Side-chain swaps in a nanobody against a Methanosarcina molybdopterin converting factor subunit

The surface that the nanobody covers on molybdopterin converting factor subunit 1 from Methanosarcina spans a patch of leucines and valines on strands, neighboring loops bearing glycine, asparagine and arginine, and a helical edge with an exposed phenylalanine. All structures and binding effects described here are computed, not measured.

Target sequence: MKIHVKFLATIREITGKPEIELEILPGDTVGTALQALQARYGPEFKEATTGTTAGGIPKVRFLVNGRNTDFLDGFETELKAGDVMVFVPPVAGG

Starting nanobody sequence: QVQLVESGGGLVQAGGSLRLSCAASGITSSINFYGWYRQAPGKERELVAGILTGDSYTYYADSVKGRFTISRDNAKNTVYLQMNSLKPEDTAVYYCAAESFSYRPEEYWGQGTQVTVSS

Predicted complex (target, then binder):
Amino acid sequence: MKIHVKFLATIREITGKPEIELEILPGDTVGTALQALQARYGPEFKEATTGTTAGGIPKVRFLVNGRNTDFLDGFETELKAGDVMVFVPPVAGG
Amino acid sequence: QVQLVESGGGLVQAGGSLRLSCAASGITSSINFYGWYRQAPGKERELVAGILTGDSYTYYADSVKGRFTISRDNAKNTVYLQMNSLKPEDTAVYYCAAESFSYRPEEYWGQGTQVTVSS
């Protein structure tokens, strides 16, 4: 089954694409999808999407169907067919 | 304190239009996302449209795509929901929400404005 993945700002620059489709299995989560994408895109993408900035803010946040996963189950947020998962880097917002 | 005040709700015939406004004040930290949620009687609150403040990304639920448009006026800290081709199924209380994505994520909610679409 497939989800839609969107990359914003600096993440889009690393992937070279604003969006892709990703094949997932039942039981996949934001965390497992992130790991699959890190394997696909390599070390620059992994560095940009892992850990926190010097200010302690996560290097990336995730929306699933417009909802910030910090208000869901974080990396354990389950994904379903047709979901839209968005990578939001920390400098978005004003 | 961040305060959100919705306006623009009301009674409208099916096929009509309404424009909701959400004025934000008391902002002491960065707001990263504004959303319009709705809750019909006996149903869970659902996100119908959202907009990131630092990017042009917008989200729409499938049930409103092509009919609703979210926008914002950064200078006025105001978010709009243009609702066209309204259906009785769109009847709900509409809430504006603001989210901060800092190291301690926070949500702020408006009081809601009633939208009623008569058939």

Numbering is sequential along each chain. Initially, the binder's CDR2 lies across the hydrophobic strands, its CDR3 reaches from target Arg61 to Phe71, and its framework Leu47 rests on target Gly66. Each mutant is made from, and compared with, the running best, which begins as the starting design.

F101I/Y103F, in CDR3, comes out far behind in the prediction. Binder Phe101 originally lies against target Arg61, Leu63 and Asn68, with a backbone hydrogen bond to Arg61, while binder Tyr103 only grazes the target. The mutant has no reliable pose. Isoleucine may cover this site less well than a flat ring, although the two swaps cannot be separated.

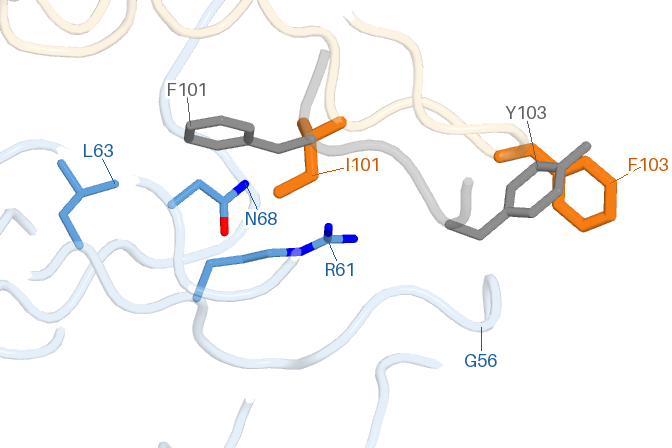
F101I/Y103F overlaid near target Gly56, Arg61, Leu63 and Asn68, with old side chains gray, new ones orange and target residues blue. The close-ups each come from a single predicted structure, whose polar contacts are dashed; the description keeps to bonds found in a majority of the models.

G54S, in CDR2, is predicted to diminish binding. The glycine makes no persistent contact, and the serine merely brushes target Val91. These contacts explain little, but the loop may prefer a backbone shape that glycine adopts more easily.

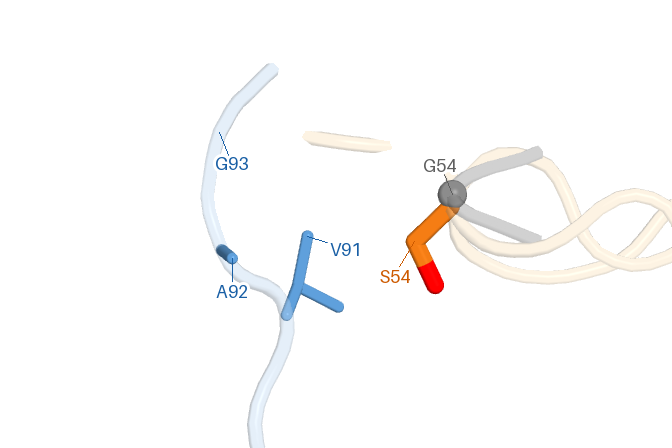
G54S beside target Val91, Ala92 and Gly93.

S102G/Y103S/P105A, in CDR3, comes out ahead in the prediction and becomes the running best. Binder Gly102 keeps the backbone hydrogen bond to target Arg61, and Ala105 sits against target Asp70 and Phe71 as the proline did. Binder Ser103 remains peripheral, adding a light touch on target Pro58. Smaller residues may let the loop settle differently, but no one swap can be credited. In this model binder Glu99 and Glu107 form salt bridges with target Arg67.

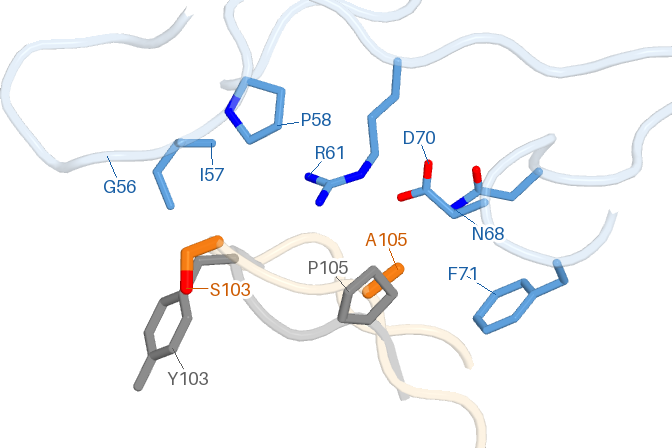
P105A and Y103S near target Gly56, Pro58, Arg61, Asp70 and Phe71.

G54L/D55L, in CDR2, is computed to be strongly unfavorable. Binder Asp55 had rested on target Leu8, which should suit a leucine, yet no dependable complex emerges. Since serine at binder position 54 is already costly, losing the glycine is a plausible cause.

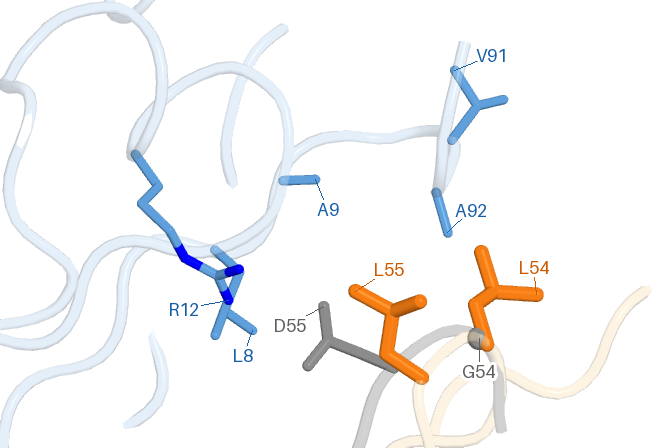
G54L/D55L overlaid near target Leu8, Ala9 and Val91.

Y59T/F101Q falls far behind in the prediction, with no trustworthy pose. It removes the CDR2 ring that covers target Asn65 and Gly66 and the CDR3 ring beside target Arg61. Neither polar replacement offers a comparably broad face.

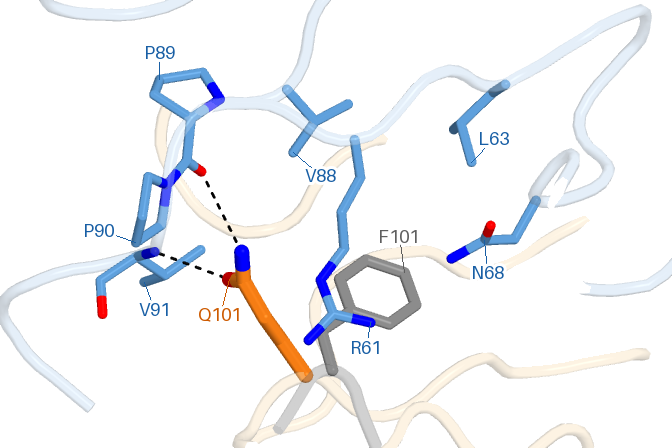
F101Q near target Arg61, Leu63, Asn68 and Val88.

Y59N/G102K/A105G is predicted to diminish binding sharply, and its placement is uncertain. It shrinks the side chains facing target Gly66 and Phe71, and puts a positive lysine where the binder's backbone bonds to the likewise positive target Arg61. Any of these could contribute.

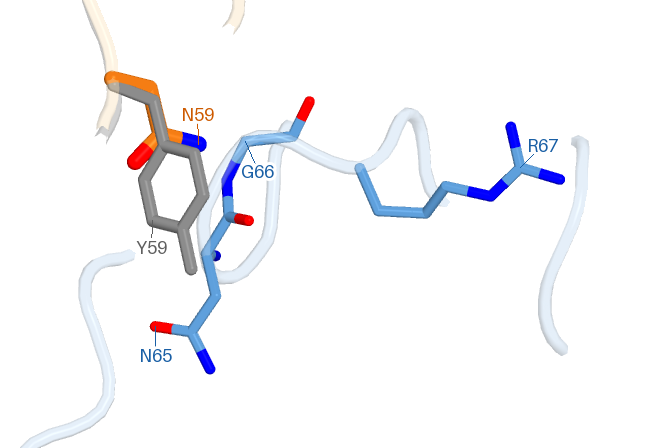
Y59N overlaid near target Asn65, Gly66 and Arg67.

For Y57R/F101M/R104Y, the computed effect is heavily unfavorable. Binder Tyr57, in CDR2, had covered target Leu63 and Val86, a nonpolar spot ill suited to arginine's charge. The binder also loses its ring at 101, while its Arg104 had hardly reached target Arg61. Without a credible pose, the new contacts are unknown.

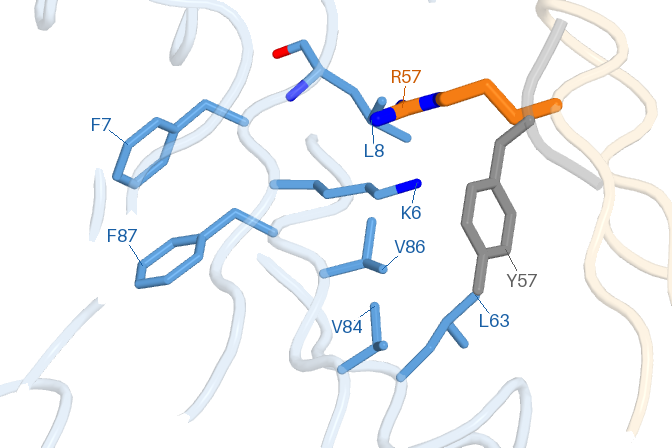
Y57R overlaid near target Lys6, Leu8, Leu63 and Val86.

Y59K/F101M/E106S also comes out far behind in the prediction and fails to settle on the target. Binder Glu106, in CDR3, only skimmed target Phe71, so the likelier cause is trading the rings at target Gly66 and Arg61 for flexible chains.

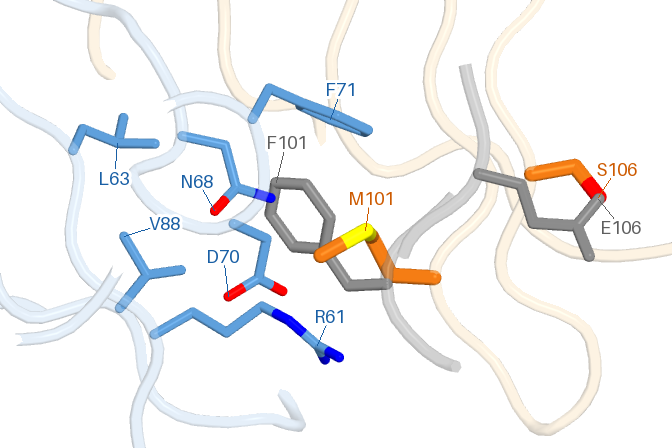
F101M and E106S overlaid near target Arg61, Leu63, Asn68 and Phe71.

A105H/E106D, in CDR3, is computed to be very unfavorable, leaving no reliable arrangement. Histidine may be too bulky where alanine fits against target Asp70 and Phe71, though shortening the neighboring glutamate could also matter.

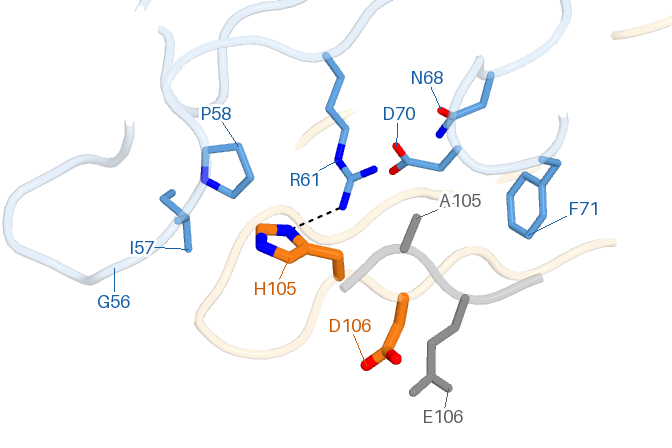
A105H/E106D near target Arg61, Asp70 and Phe71.

L52M/E107D is predicted to diminish binding greatly, and the model cannot place it with confidence. Binder Leu52, in CDR2, had nestled against target Leu63 and Val88, while Glu107, in CDR3, paired with target Arg67 and leaned on Phe71. The swaps preserve hydrophobicity and charge, suggesting that shape or reach matters in at least one place.

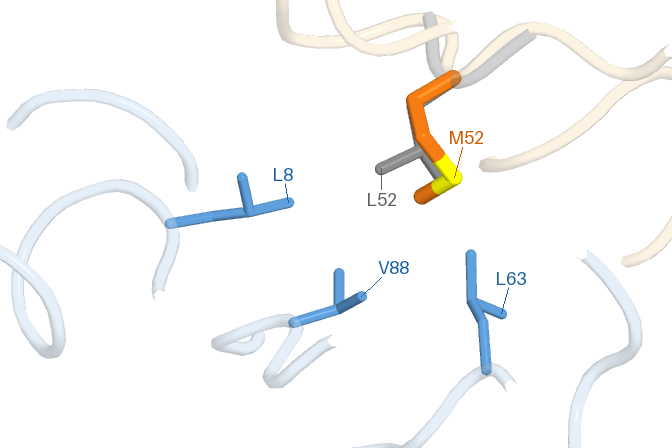
L52M overlaid near target Leu8, Leu63 and Val88.

L52Q alone comes out far behind in the prediction. No convincing pose survives, probably because a flexible polar amide is a poor substitute for branched leucine against target Leu63 and Val88.

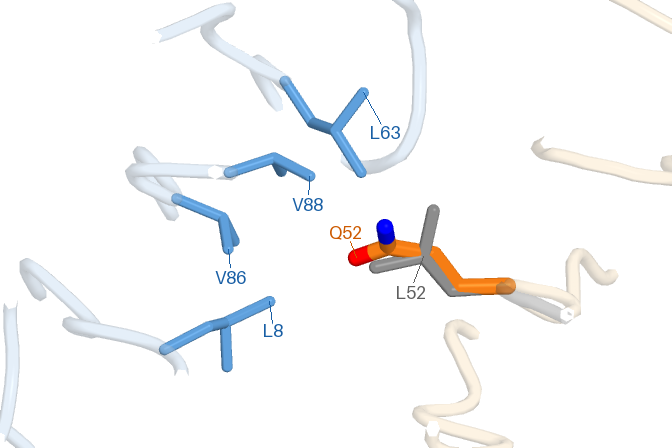
L52Q overlaid near target Leu8, Leu63, Val86 and Val88.

With E99L, in CDR3, predicted binding is greatly diminished and the pose becomes uncertain. Leucine could in principle lie against target Phe71 as the glutamate does, but it cannot form the salt bridge with target Arg67. That charge pair therefore appears important.

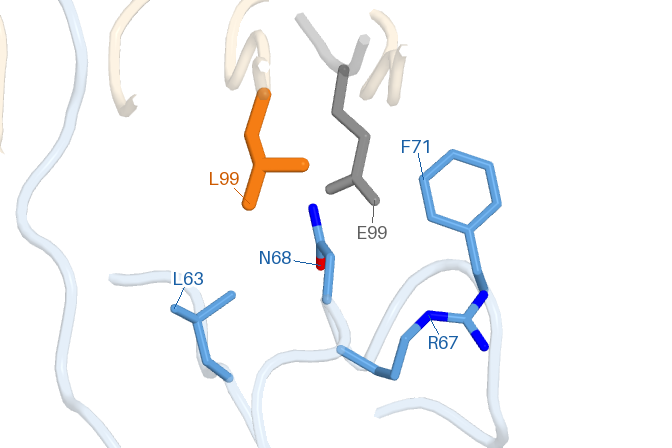
E99L near target Leu63, Arg67, Asn68 and Phe71.

Y57T is computed to be strongly unfavorable, yielding no dependable complex. Threonine keeps a hydroxyl but is probably too short to span target Leu63 and Val86, which points to the ring as the useful part of the tyrosine.

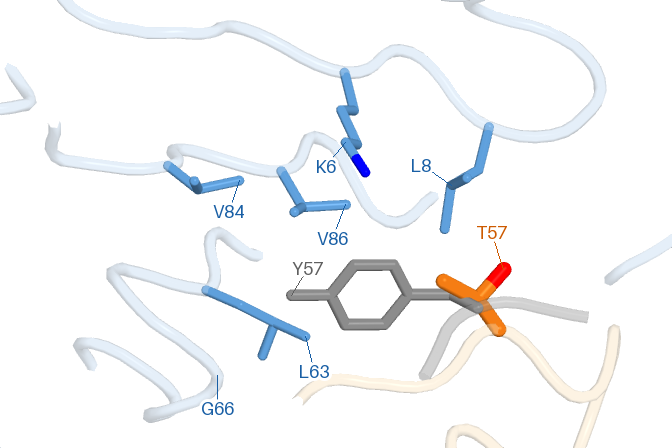
Y57T overlaid near target Lys6, Leu8, Leu63 and Val86.

A105G by itself falls far behind in the prediction, without a settled pose. Glycine removes the methyl group facing target Asp70 and Phe71 and loosens the backbone. Proline and alanine both make this contact, so a compact side chain seems to be needed.

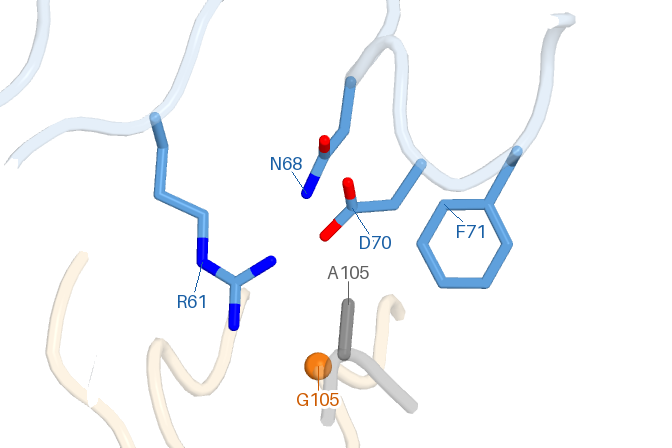
A105G near target Asn68, Asp70 and Phe71.

F101L/A105G is likewise predicted to diminish binding severely, with no credible placement. The glycine swap does this alone, so the mutant says little about leucine replacing the ring beside target Arg61.

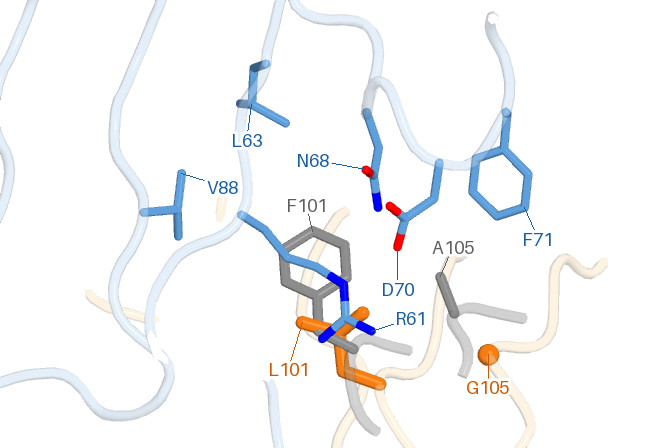
F101L/A105G overlaid near target Arg61, Leu63, Asp70 and Phe71.

F101W is predicted to boost binding greatly and becomes the running best. In the preceding design, binder Phe101 leans only on target Arg61. Tryptophan keeps that contact and the backbone hydrogen bond, while also reaching target Leu63, Asn68 and Val88. Its larger ring system plausibly bridges the polar and hydrophobic parts of the site. This agrees with the poor showing of nonaromatic residues here, although those always came with other swaps.

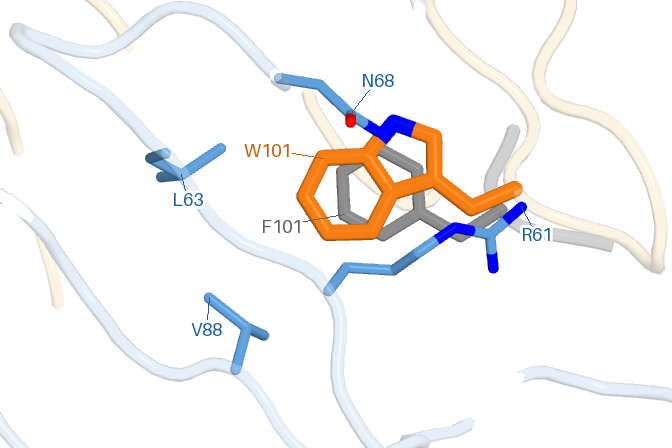
F101W among target Arg61, Leu63, Asn68 and Val88.

Y57R/E99I comes out far behind in the prediction and lacks a reliable pose. It removes both the ring that now covers target Leu8, Leu63 and Val86 and a salt bridge to target Arg67. Single swaps have already shown each binder position to be sensitive.

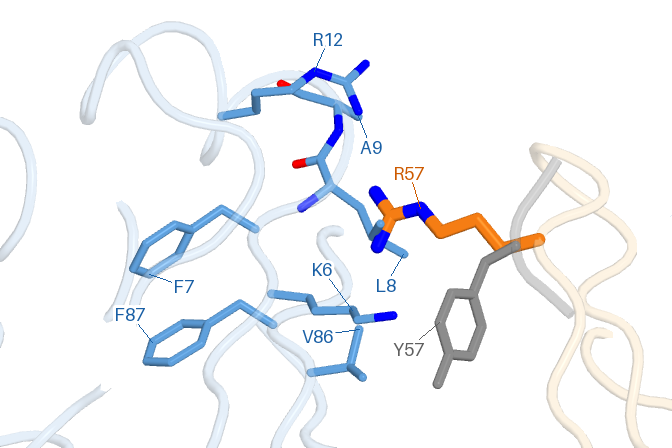
Y57R overlaid near target Lys6, Leu8 and Val86.

The computed effect of G54S/Y57D is strongly unfavorable. Binder Asp57 only grazes target Lys6 and Leu8, giving up the tyrosine's hold on Leu63 and Val86, while binder Ser54 brushes target Val91. Neighboring contacts shift too: binder Leu52 moves from target Val88 to Leu63, and binder Asp55 leaves target Leu8. A short, charged side chain probably leaves the hydrophobic patch poorly covered, adding to the cost of G54S.

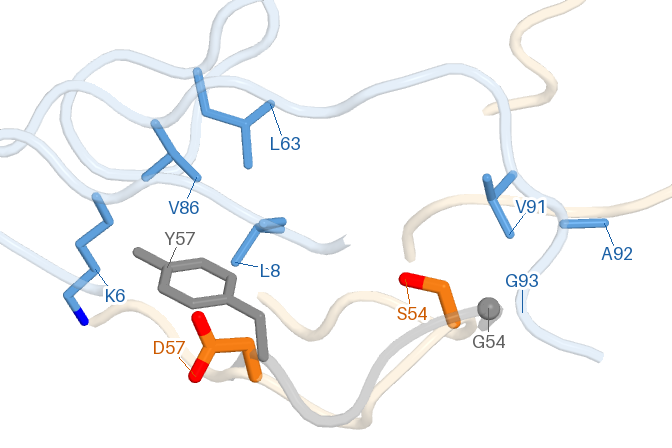
Y57D and G54S near target Lys6, Leu8, Leu63, Val86 and Val91.

D55F/R104Y is predicted to boost binding and is carried forward. Where binder Asp55 met only target Leu8, Phe55 spreads over Leu8, Ala9, Val88, Pro89 and Val91, a nonpolar cluster well suited to a phenyl ring. Binder Tyr104 scarcely touches target Arg61, like the arginine before it. Binder Leu52 regains target Leu63, and binder Tyr57 loses target Leu8. The contacts point to D55F as the main contributor, but it is not tested alone.

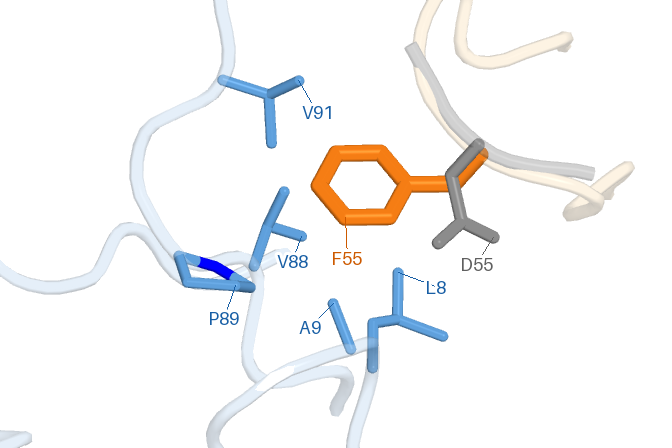
D55F against target Leu8, Ala9, Val88, Pro89 and Val91.

This last mutant is the overall best, carrying D55F/F101W/S102G/Y103S/R104Y/P105A. It comes out far ahead of the starting design in the prediction, with a confidently modelled interface. That model also has hydrogen bonds from binder framework Tyr37 to target Arg67 and from binder Ser103 to the backbone of target Gly56.

Final nanobody sequence: QVQLVESGGGLVQAGGSLRLSCAASGITSSINFYGWYRQAPGKERELVAGILTGFSYTYYADSVKGRFTISRDNAKNTVYLQMNSLKPEDTAVYYCAAESWGSYAEEYWGQGTQVTVSS

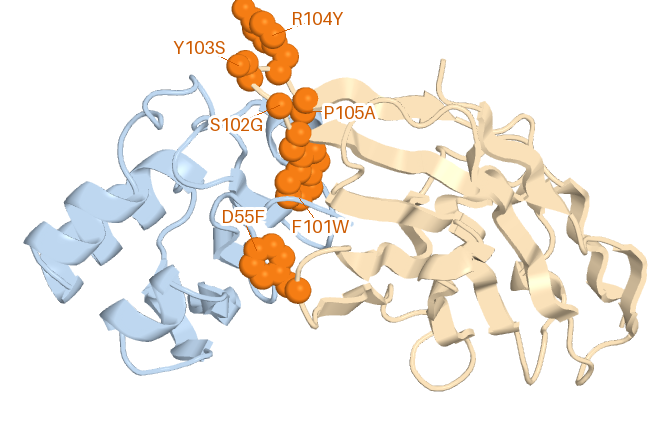
The final complex, with the target pale blue, the binder pale orange and side chains that differ from the start as orange spheres.

The predictions favor a binder that covers the target's hydrophobic patch with broad rings and a branched side chain. Trp101 spans target Arg61 to Val88, Tyr57 covers target Leu63 and Val86, Leu52 meets target Leu63 and Val88, and Phe55 probably adds the cluster around target Leu8 and Val91. Binder Tyr59 over target Asn65 and Gly66 seems worth keeping, though it is never swapped alone. On the polar side, the models favor glutamates at binder positions 99 and, less certainly, 107 for target Arg67, backbone hydrogen bonds from binder positions 101 and 102 to target Arg61, and a compact side chain at 105 against target Phe71. They disfavor polar replacements for binder Leu52, small or charged ones for Tyr57, neutralizing Glu99, replacing Gly54, and glycine at 105.